The target is a DUF721 domain-containing protein from a Bacteroidales bacterium.

Target sequence: MKRTEPQSIGEVMRQAIDSLNMREGLDKARAVDAWQKIAGQHLGAACGRPTVRGNMLIIPVDSAALRQELNLRRSSILRDINARVGSEIISEIRFVGTRKPWA

Starting antibody Fv, numbered sequentially along each chain: VH: EVKLLESGPGLVQPSQTLSLTCTVSGFSSLLDSFSWVRQPPGKGLEWIAAIITLGDTKYNSALKSRLSINRDTSKSQVFLKMNSLQTEDTAIYFCTRGIIIMNKFYWGPGTMVTVSS VL: DIQMTQSPPSLSASLGDKVTITCQASQDTNYQLAWYQQKPGKAPRQLIRYDYIRELGTPSRFSGSGSGRDFSFSISNVASEDIASYYCLQNRPPATFGAGTKLEIK

Predicted complex (target, then binder):
């Protein structure tokens, strides 16, 4: 019979952090994929490569007019992304210009 | 509320050109897609043509040589022309509006077109 | 163009049955599959979008499943108001409908 010894609080916390980081990375990749599928071929071609920063999905859009249209629909787009992912790891979308820093 | 209303000639003769108009009320957006779908009597739905988000046009490959879809953004109208009509083109023609990013489409009530001599 | 093979072409069901309709695409539809209901004499109504997401107002007894090229649409607890034709639509332009499935109640 194998006795379970108590792990140190530091060891248990490190294991939990590693598991959360891996899950977050997978969920962020799924959020990027969900955006690309929702946007489709035509709108996707008009947008740059998406990135995730914290809980924010950042999507470059060169056209100012298109950026404004997408910003009007941020809440609906976010809802569909999170429904596809099955979690709410992304809480904000920003559509940004391609010639300006995003941070 | 977005509303769509198709208008057209009703009865046309073979070899003539069909001209259909879809009048769109309500909000207009760069993210709009407009399409035409037809349904011959007793048969299924057939997608015909669209103006896709950002202005590109797409056509059903089997019909492409006879089709032209255009949009007048100032009048909120979408047009379909189909050349060289045949009796097989008899159908109800529907206009649809979609916001492609949301994959959600609104349909007009349709207009009947009969191709008969 | 992407070809959509929908089956069966017709179904006859009793009230309370579960029925399933399938669509197979000739190419990946890339999350762009929808299911439509068309009641006699009416314009089609979208029930399901993005392969399996129900539209607001679609009863939970309607469901979609599948991805890529192979899709199913099910109606559980079939009711008399479900008498209609059902179509899948792949929405990668040029879009294509399946041939349709006519549902009748015995």

All structures and binding outcomes described here are computed, not measured.

## Design 1

VL Tyr31 to Trp alters CDR-L1. The starting antibody cannot be placed reliably on the target, so the tyrosine's contacts are unknown. Predicted binding is greatly improved, and this design becomes the current lead. The tryptophan rests against target Ala34, Lys37, Ile38 and Arg84. Its broad ring probably anchors the antibody by covering the two nonpolar residues and the hydrocarbon stems of the basic ones.

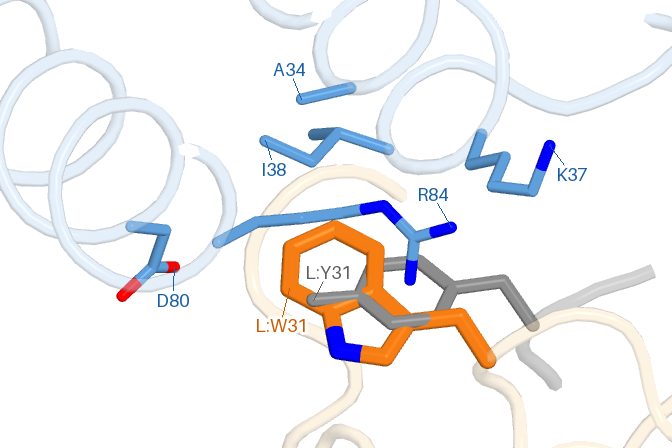
VL Tyr31 (gray) to Trp (orange), with target Ala34, Lys37, Ile38 and Arg84 (blue). Throughout, dashed lines are the polar contacts of just the one model drawn; the description keeps to bonds found in a majority of the models.

## Design 2

VH Ile101 to Val is paired with VL Arg92 to Asn. The isoleucine, in CDR-H3, contacts target Ile38, Leu70, Arg73 and Ile77; the arginine, in CDR-L3, has no lasting partner. The pair is predicted to strengthen binding, and both are kept. Valine retains those contacts and adds target Trp35, while VH Met102 reaches target Ser76. The smaller side chain may fit this largely hydrophobic patch better, though removing a positive charge could also help against a basic target.

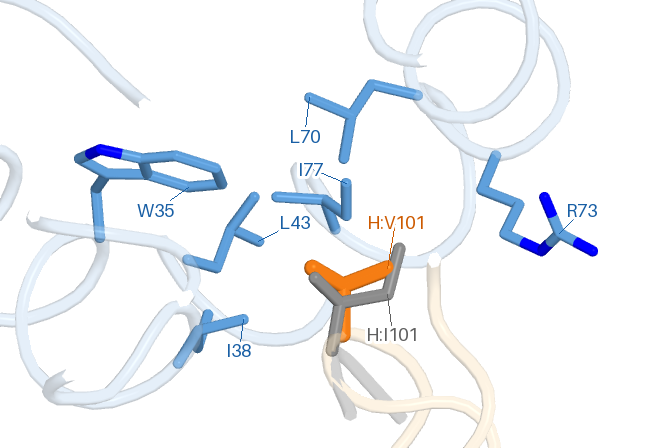
VH Ile101 to Val among target Trp35, Ile38, Leu70, Arg73 and Ile77.

## Design 3

The replacements are VH Ile52 to Thr, VH Met102 to Asp and VL Tyr52 to Ser. The isoleucine touches target His42, the methionine lies along target Arg73 and Ser76, and the tyrosine grazes target Ala83 and Arg84. Predicted binding is reduced, so the current lead stands. Threonine still touches the histidine and aspartate forms a salt bridge with target Arg73, but serine has no steady partner. Contacts from VL Asn30 to target Lys37 and from VL Ile53 to target Asp80 disappear. The charge pair apparently cannot repay the lost packing.

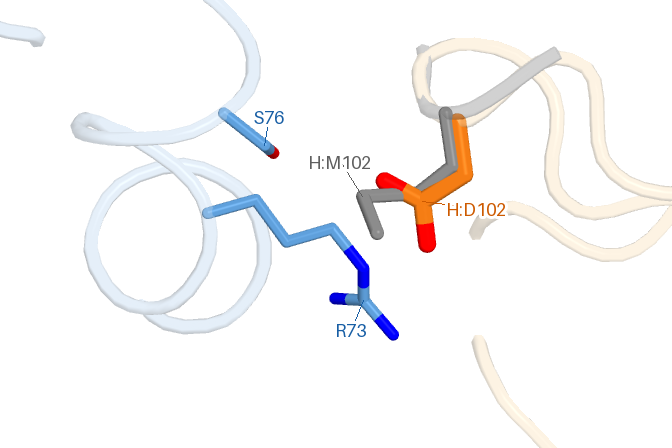
VH Met102 to Asp beside target Arg73 and Ser76.

## Design 4

VH Met102 to Asp now accompanies VL Trp31 to Asp and VL Ile53 to Met. The original residues cover, respectively, target Arg73 and Ser76, the patch around target Ile38, and target Asp80 and Ala83. The combination is predicted to destabilize the complex severely and is discarded. The aspartates form salt bridges with target Arg73 and Lys37, but VL position 31 loses target Ala34, Ile38 and Arg84, and VL Met53 holds only target Asp80. Given Design 1, losing the tryptophan is probably the main cost.

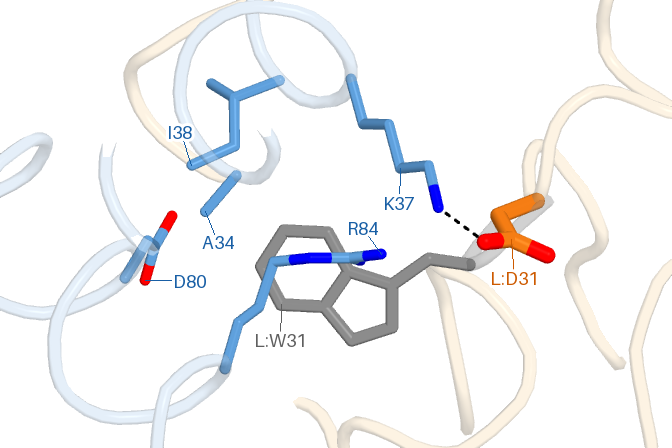
VL Trp31 to Asp near target Ala34, Lys37, Ile38 and Arg84.

## Design 5

VH Phe34 to Tyr, at a CDR-H1 position without persistent contact, joins VL Ile53 to Met, at the CDR-L2 position touching target Asp80 and Ala83. Predicted binding is essentially unchanged, and neither is kept. The tyrosine stays unengaged, and methionine preserves both contacts, although VL Tyr50 leaves target Ile38. One nonpolar side chain seems able to substitute for another here.

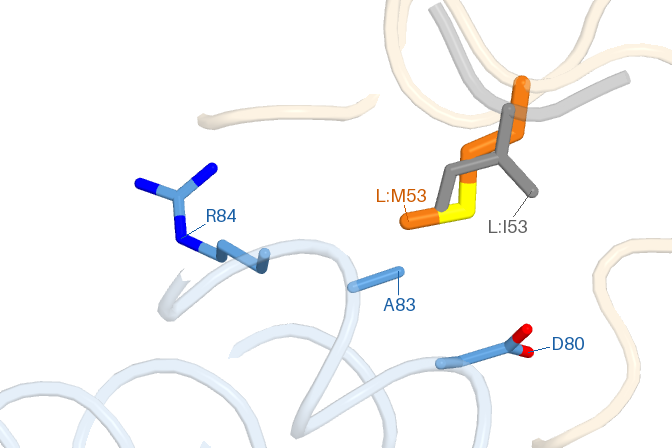
VL Ile53 to Met beside target Asp80, Ala83 and Arg84.

## Design 6

VH Gly55 to Ala is combined with VL Ile53 to Met. The glycine, in CDR-H2, brushes target His42, while the isoleucine meets target Asp80 and Ala83. The pair is predicted to be neutral, leaving the current lead in place. Both new residues behave like the old. VH Leu31 gains contact with target Glu69 as VH Leu30 loses its backbone hydrogen bond to it, and VL Tyr50 again leaves target Ile38; these shifts may roughly cancel.

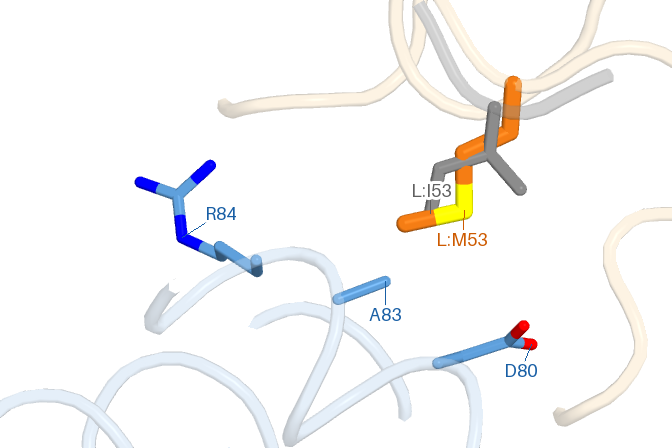
VL Ile53 to Met, shown with target Asp80 and Ala83.

## Design 7

This design combines VH Asp32 to Tyr, VH Gly55 to Ala and VH Asp56 to Pro. The first position has no stable contact, the glycine skims target His42, and VH Asp56 hydrogen-bonds to that histidine. The set is predicted to be beneficial, and all three enter the current lead.

Alanine and proline both settle against target His42, while the tyrosine remains unengaged. VH Leu31 trades target Arg73 for Glu69, VH Ile52 leaves target His42, and VH Val101 leaves target Trp35. Proline may stiffen CDR-H2 and offer the histidine a nonpolar surface, but no single replacement can be credited.

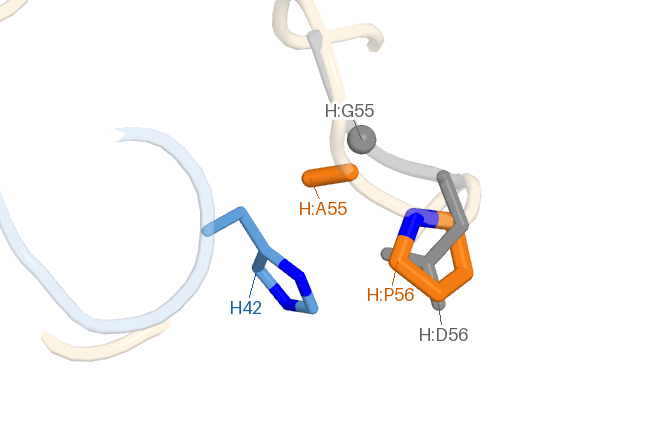
VH Asp56 to Pro and VH Gly55 to Ala beside target His42.

## Design 8

VH Ser28 to Gln comes with VL Tyr50 to Ile. The serine lightly touches target Glu69, and the tyrosine spans target Ile38 and Asp80. Together they are predicted to weaken binding and are dropped. Glutamine finds no partner, and isoleucine contacts target Asp80 and Arg84. Both VL position 50 and VL Trp31 lose target Ile38, which plausibly outweighs a new salt bridge between VL Asp51 and target Arg84.

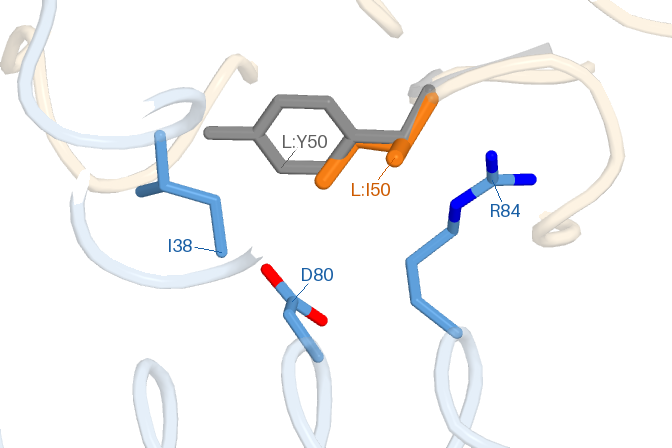
VL Tyr50 to Ile near target Ile38, Asp80 and Arg84.

## Design 9

VH Ser33 to Ala changes a CDR-H1 residue with no lasting target contact. Predicted binding is about the same, so serine stays. Alanine makes no steady contact either, suggesting that the hydroxyl matters little.

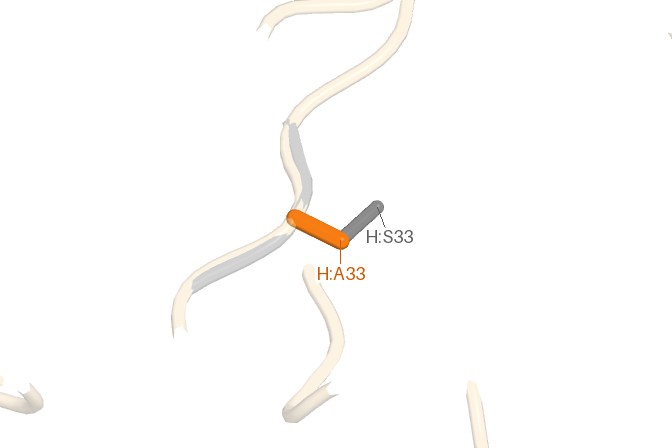
VH Ser33 to Ala, with no target residue close enough to show.

## Design 10

VL Ala95 to Glu places a charge at a CDR-L3 position that does not engage the target. The replacement is predicted to be deleterious and is rejected. Glutamate is also unengaged, but VH contacts shift: VH Ile100 loses target Leu43, while other residues gain target Leu66 and Arg73. The contacts do not clearly explain the result.

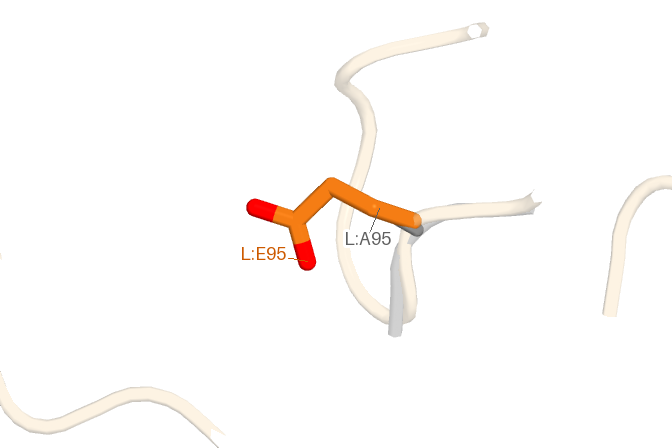
VL Ala95 to Glu, with no target residue nearby.

## Design 11

VL Ile53 to Met is tested alone, where isoleucine meets target Asp80 and Ala83. The predicted effect is neutral, and isoleucine is retained. Methionine keeps both partners; elsewhere, VH Val101 regains target Trp35 and VH Ile100 loses target Leu43. This site apparently does not need a branched side chain.

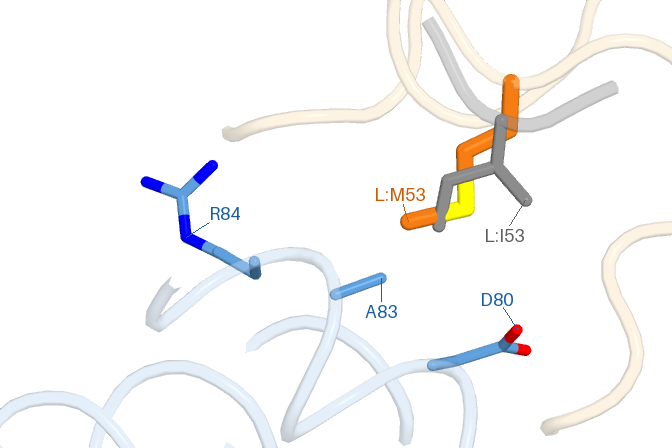
VL Ile53 to Met facing target Asp80, Ala83 and Arg84.

## Design 12

VL Tyr52 to Ser removes a CDR-L2 ring that only grazes target Ala83 and Arg84. Predicted binding is effectively unchanged, as is the current lead. Serine makes no lasting contact, and VH Leu30 draws against target Glu69. The ring seems dispensable, hinting that the loss in Design 3 comes from its VH replacements.

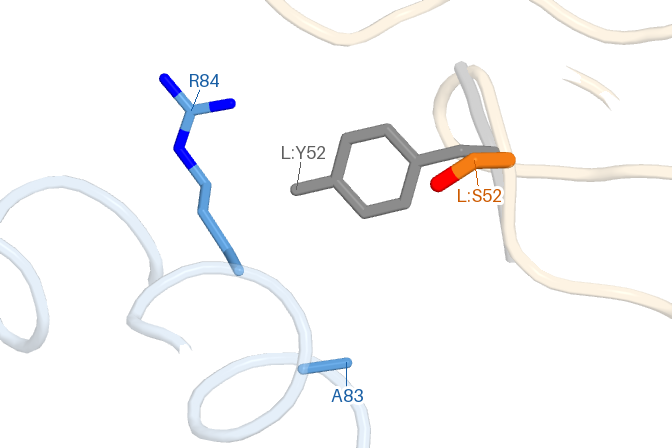
VL Tyr52 to Ser near target Ala83 and Arg84.

## Design 13

VH Met102 to Ser is joined by VH Lys104 to Val and VL Thr29 to Ile. Of the old residues, only methionine engages the target, at Arg73 and Ser76. The set is predicted to destabilize the complex and is not adopted. Serine merely skims the surface, the other two stay unengaged, and VL Asn30 loses its hydrogen bond to target Lys37. Serine may be too short to replace methionine's packing.

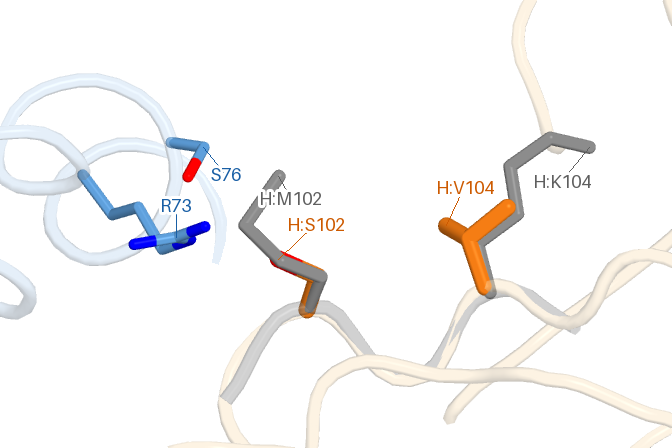
VH Met102 to Ser and VH Lys104 to Val, with target Arg73 and Ser76.

## Design 14

The replacements are VH Lys58 to Ser, VH Met102 to Asp and VL Ile53 to Met. The lysine has no steady partner, the methionine touches target Arg73 and Ser76, and the isoleucine touches target Asp80 and Ala83. Predicted binding is reduced, and none is kept. Serine stays unengaged, aspartate only brushes the target, and VL Met53 holds just target Ala83. Since the VL replacement is neutral alone, suspicion falls again on losing VH Met102, though that change is not isolated.

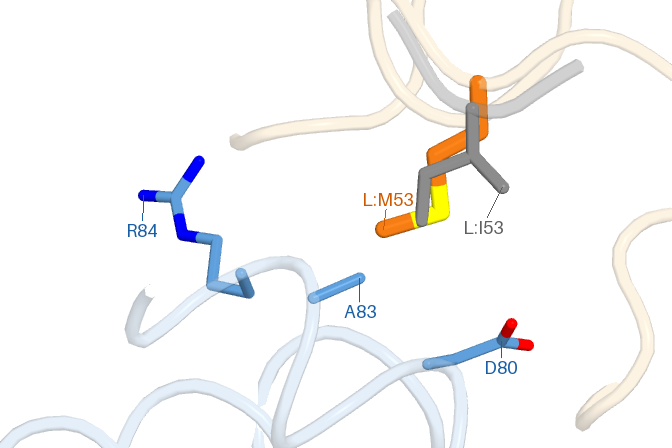
VL Ile53 to Met alongside target Asp80, Ala83 and Arg84.

## Design 15

VL Ile53 to Leu moves the branch in the side chain touching target Asp80 and Ala83. It is predicted to be neutral and is not carried forward. Leucine retains only target Ala83, so this position's contact with the aspartate appears to contribute little.

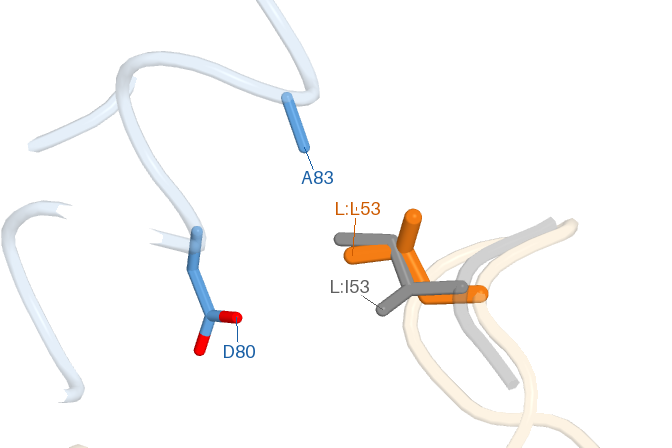
VL Ile53 to Leu beside target Asp80 and Ala83.

## Design 16

VH Ser28 to Leu, VH Leu30 to Val and VL Gln32 to Asp are made together. The serine grazes target Glu69; the leucine contacts target Ala65 and Leu66, with a backbone hydrogen bond to target Glu69; the glutamine hydrogen-bonds to the backbone of target Lys37. The combination is predicted to weaken binding and is set aside. Valine keeps only target Leu66, the other two disengage, and VL Trp31 loses target Ala34. Loosening on both chains probably explains the decline.

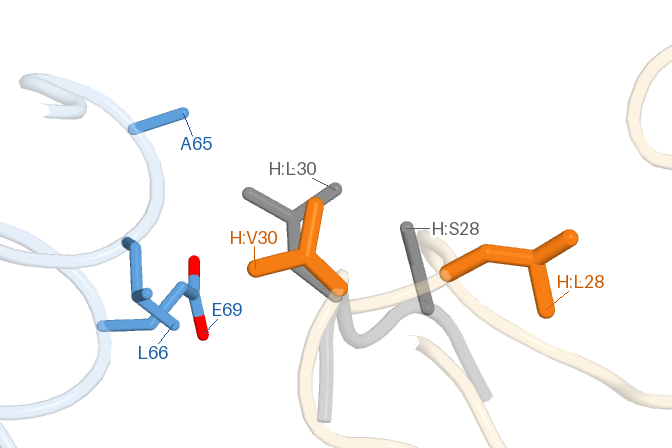
VH Leu30 to Val and VH Ser28 to Leu near target Ala65, Leu66 and Glu69.

## Design 17

VL Tyr52 to Arg introduces a positive charge where tyrosine brushes target Ala83 and Arg84. Predicted binding is about unchanged, and tyrosine stays. Arginine finds no lasting partner, and VL Asn30 releases target Lys37 without evident net cost. As in Design 12, VL position 52 looks peripheral.

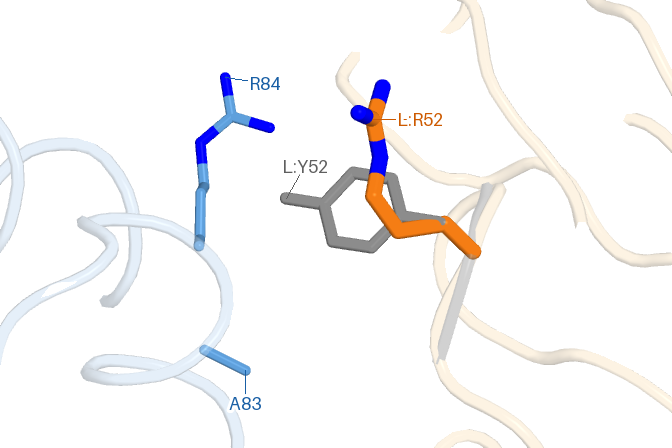
VL Tyr52 to Arg near target Ala83 and Arg84.

## The final design

Design 7 is the best overall, with a confidently modelled interface and predicted binding greatly improved over the start. It carries VH Asp32 to Tyr, Gly55 to Ala, Asp56 to Pro and Ile101 to Val, plus VL Tyr31 to Trp and Arg92 to Asn.

Final sequence: VH: EVKLLESGPGLVQPSQTLSLTCTVSGFSSLLYSFSWVRQPPGKGLEWIAAIITLAPTKYNSALKSRLSINRDTSKSQVFLKMNSLQTEDTAIYFCTRGIIVMNKFYWGPGTMVTVSS VL: DIQMTQSPPSLSASLGDKVTITCQASQDTNWQLAWYQQKPGKAPRQLIRYDYIRELGTPSRFSGSGSGRDFSFSISNVASEDIASYYCLQNNPPATFGAGTKLEIK

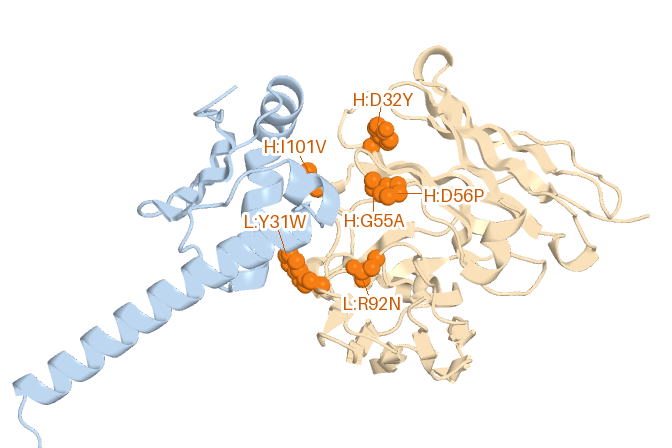
The final complex, with the target pale blue, the binder pale orange and side chains that differ from the start as orange spheres.

The predictions favor nonpolar coverage of the target's helices, above all by tryptophan at VL position 31, with VL Tyr50 also covering target Ile38. They favor compact VH Val101 among target Ile38, Leu70 and Ile77, and long VH Met102 along target Arg73. VH Leu30 and Leu31 cover target Leu66, VH Leu54 and Ile100 meet target Leu43, and small VH Ala55 and Pro56 rest against target His42. Polar contacts complete the interface: VL Asn30 and Gln32 with target Lys37, VH Ser29 with target Glu69, and framework VL Arg49 with target Asp80.

VL position 52 tolerates varied side chains, and VL position 53 accepts methionine or leucine. The predictions disfavor glutamate at VL position 95 and combinations that shorten VH Met102, VH Leu30 or VL Tyr50. Designs that trade large packing residues for aspartate are predicted to bind more weakly, even when they gain salt bridges.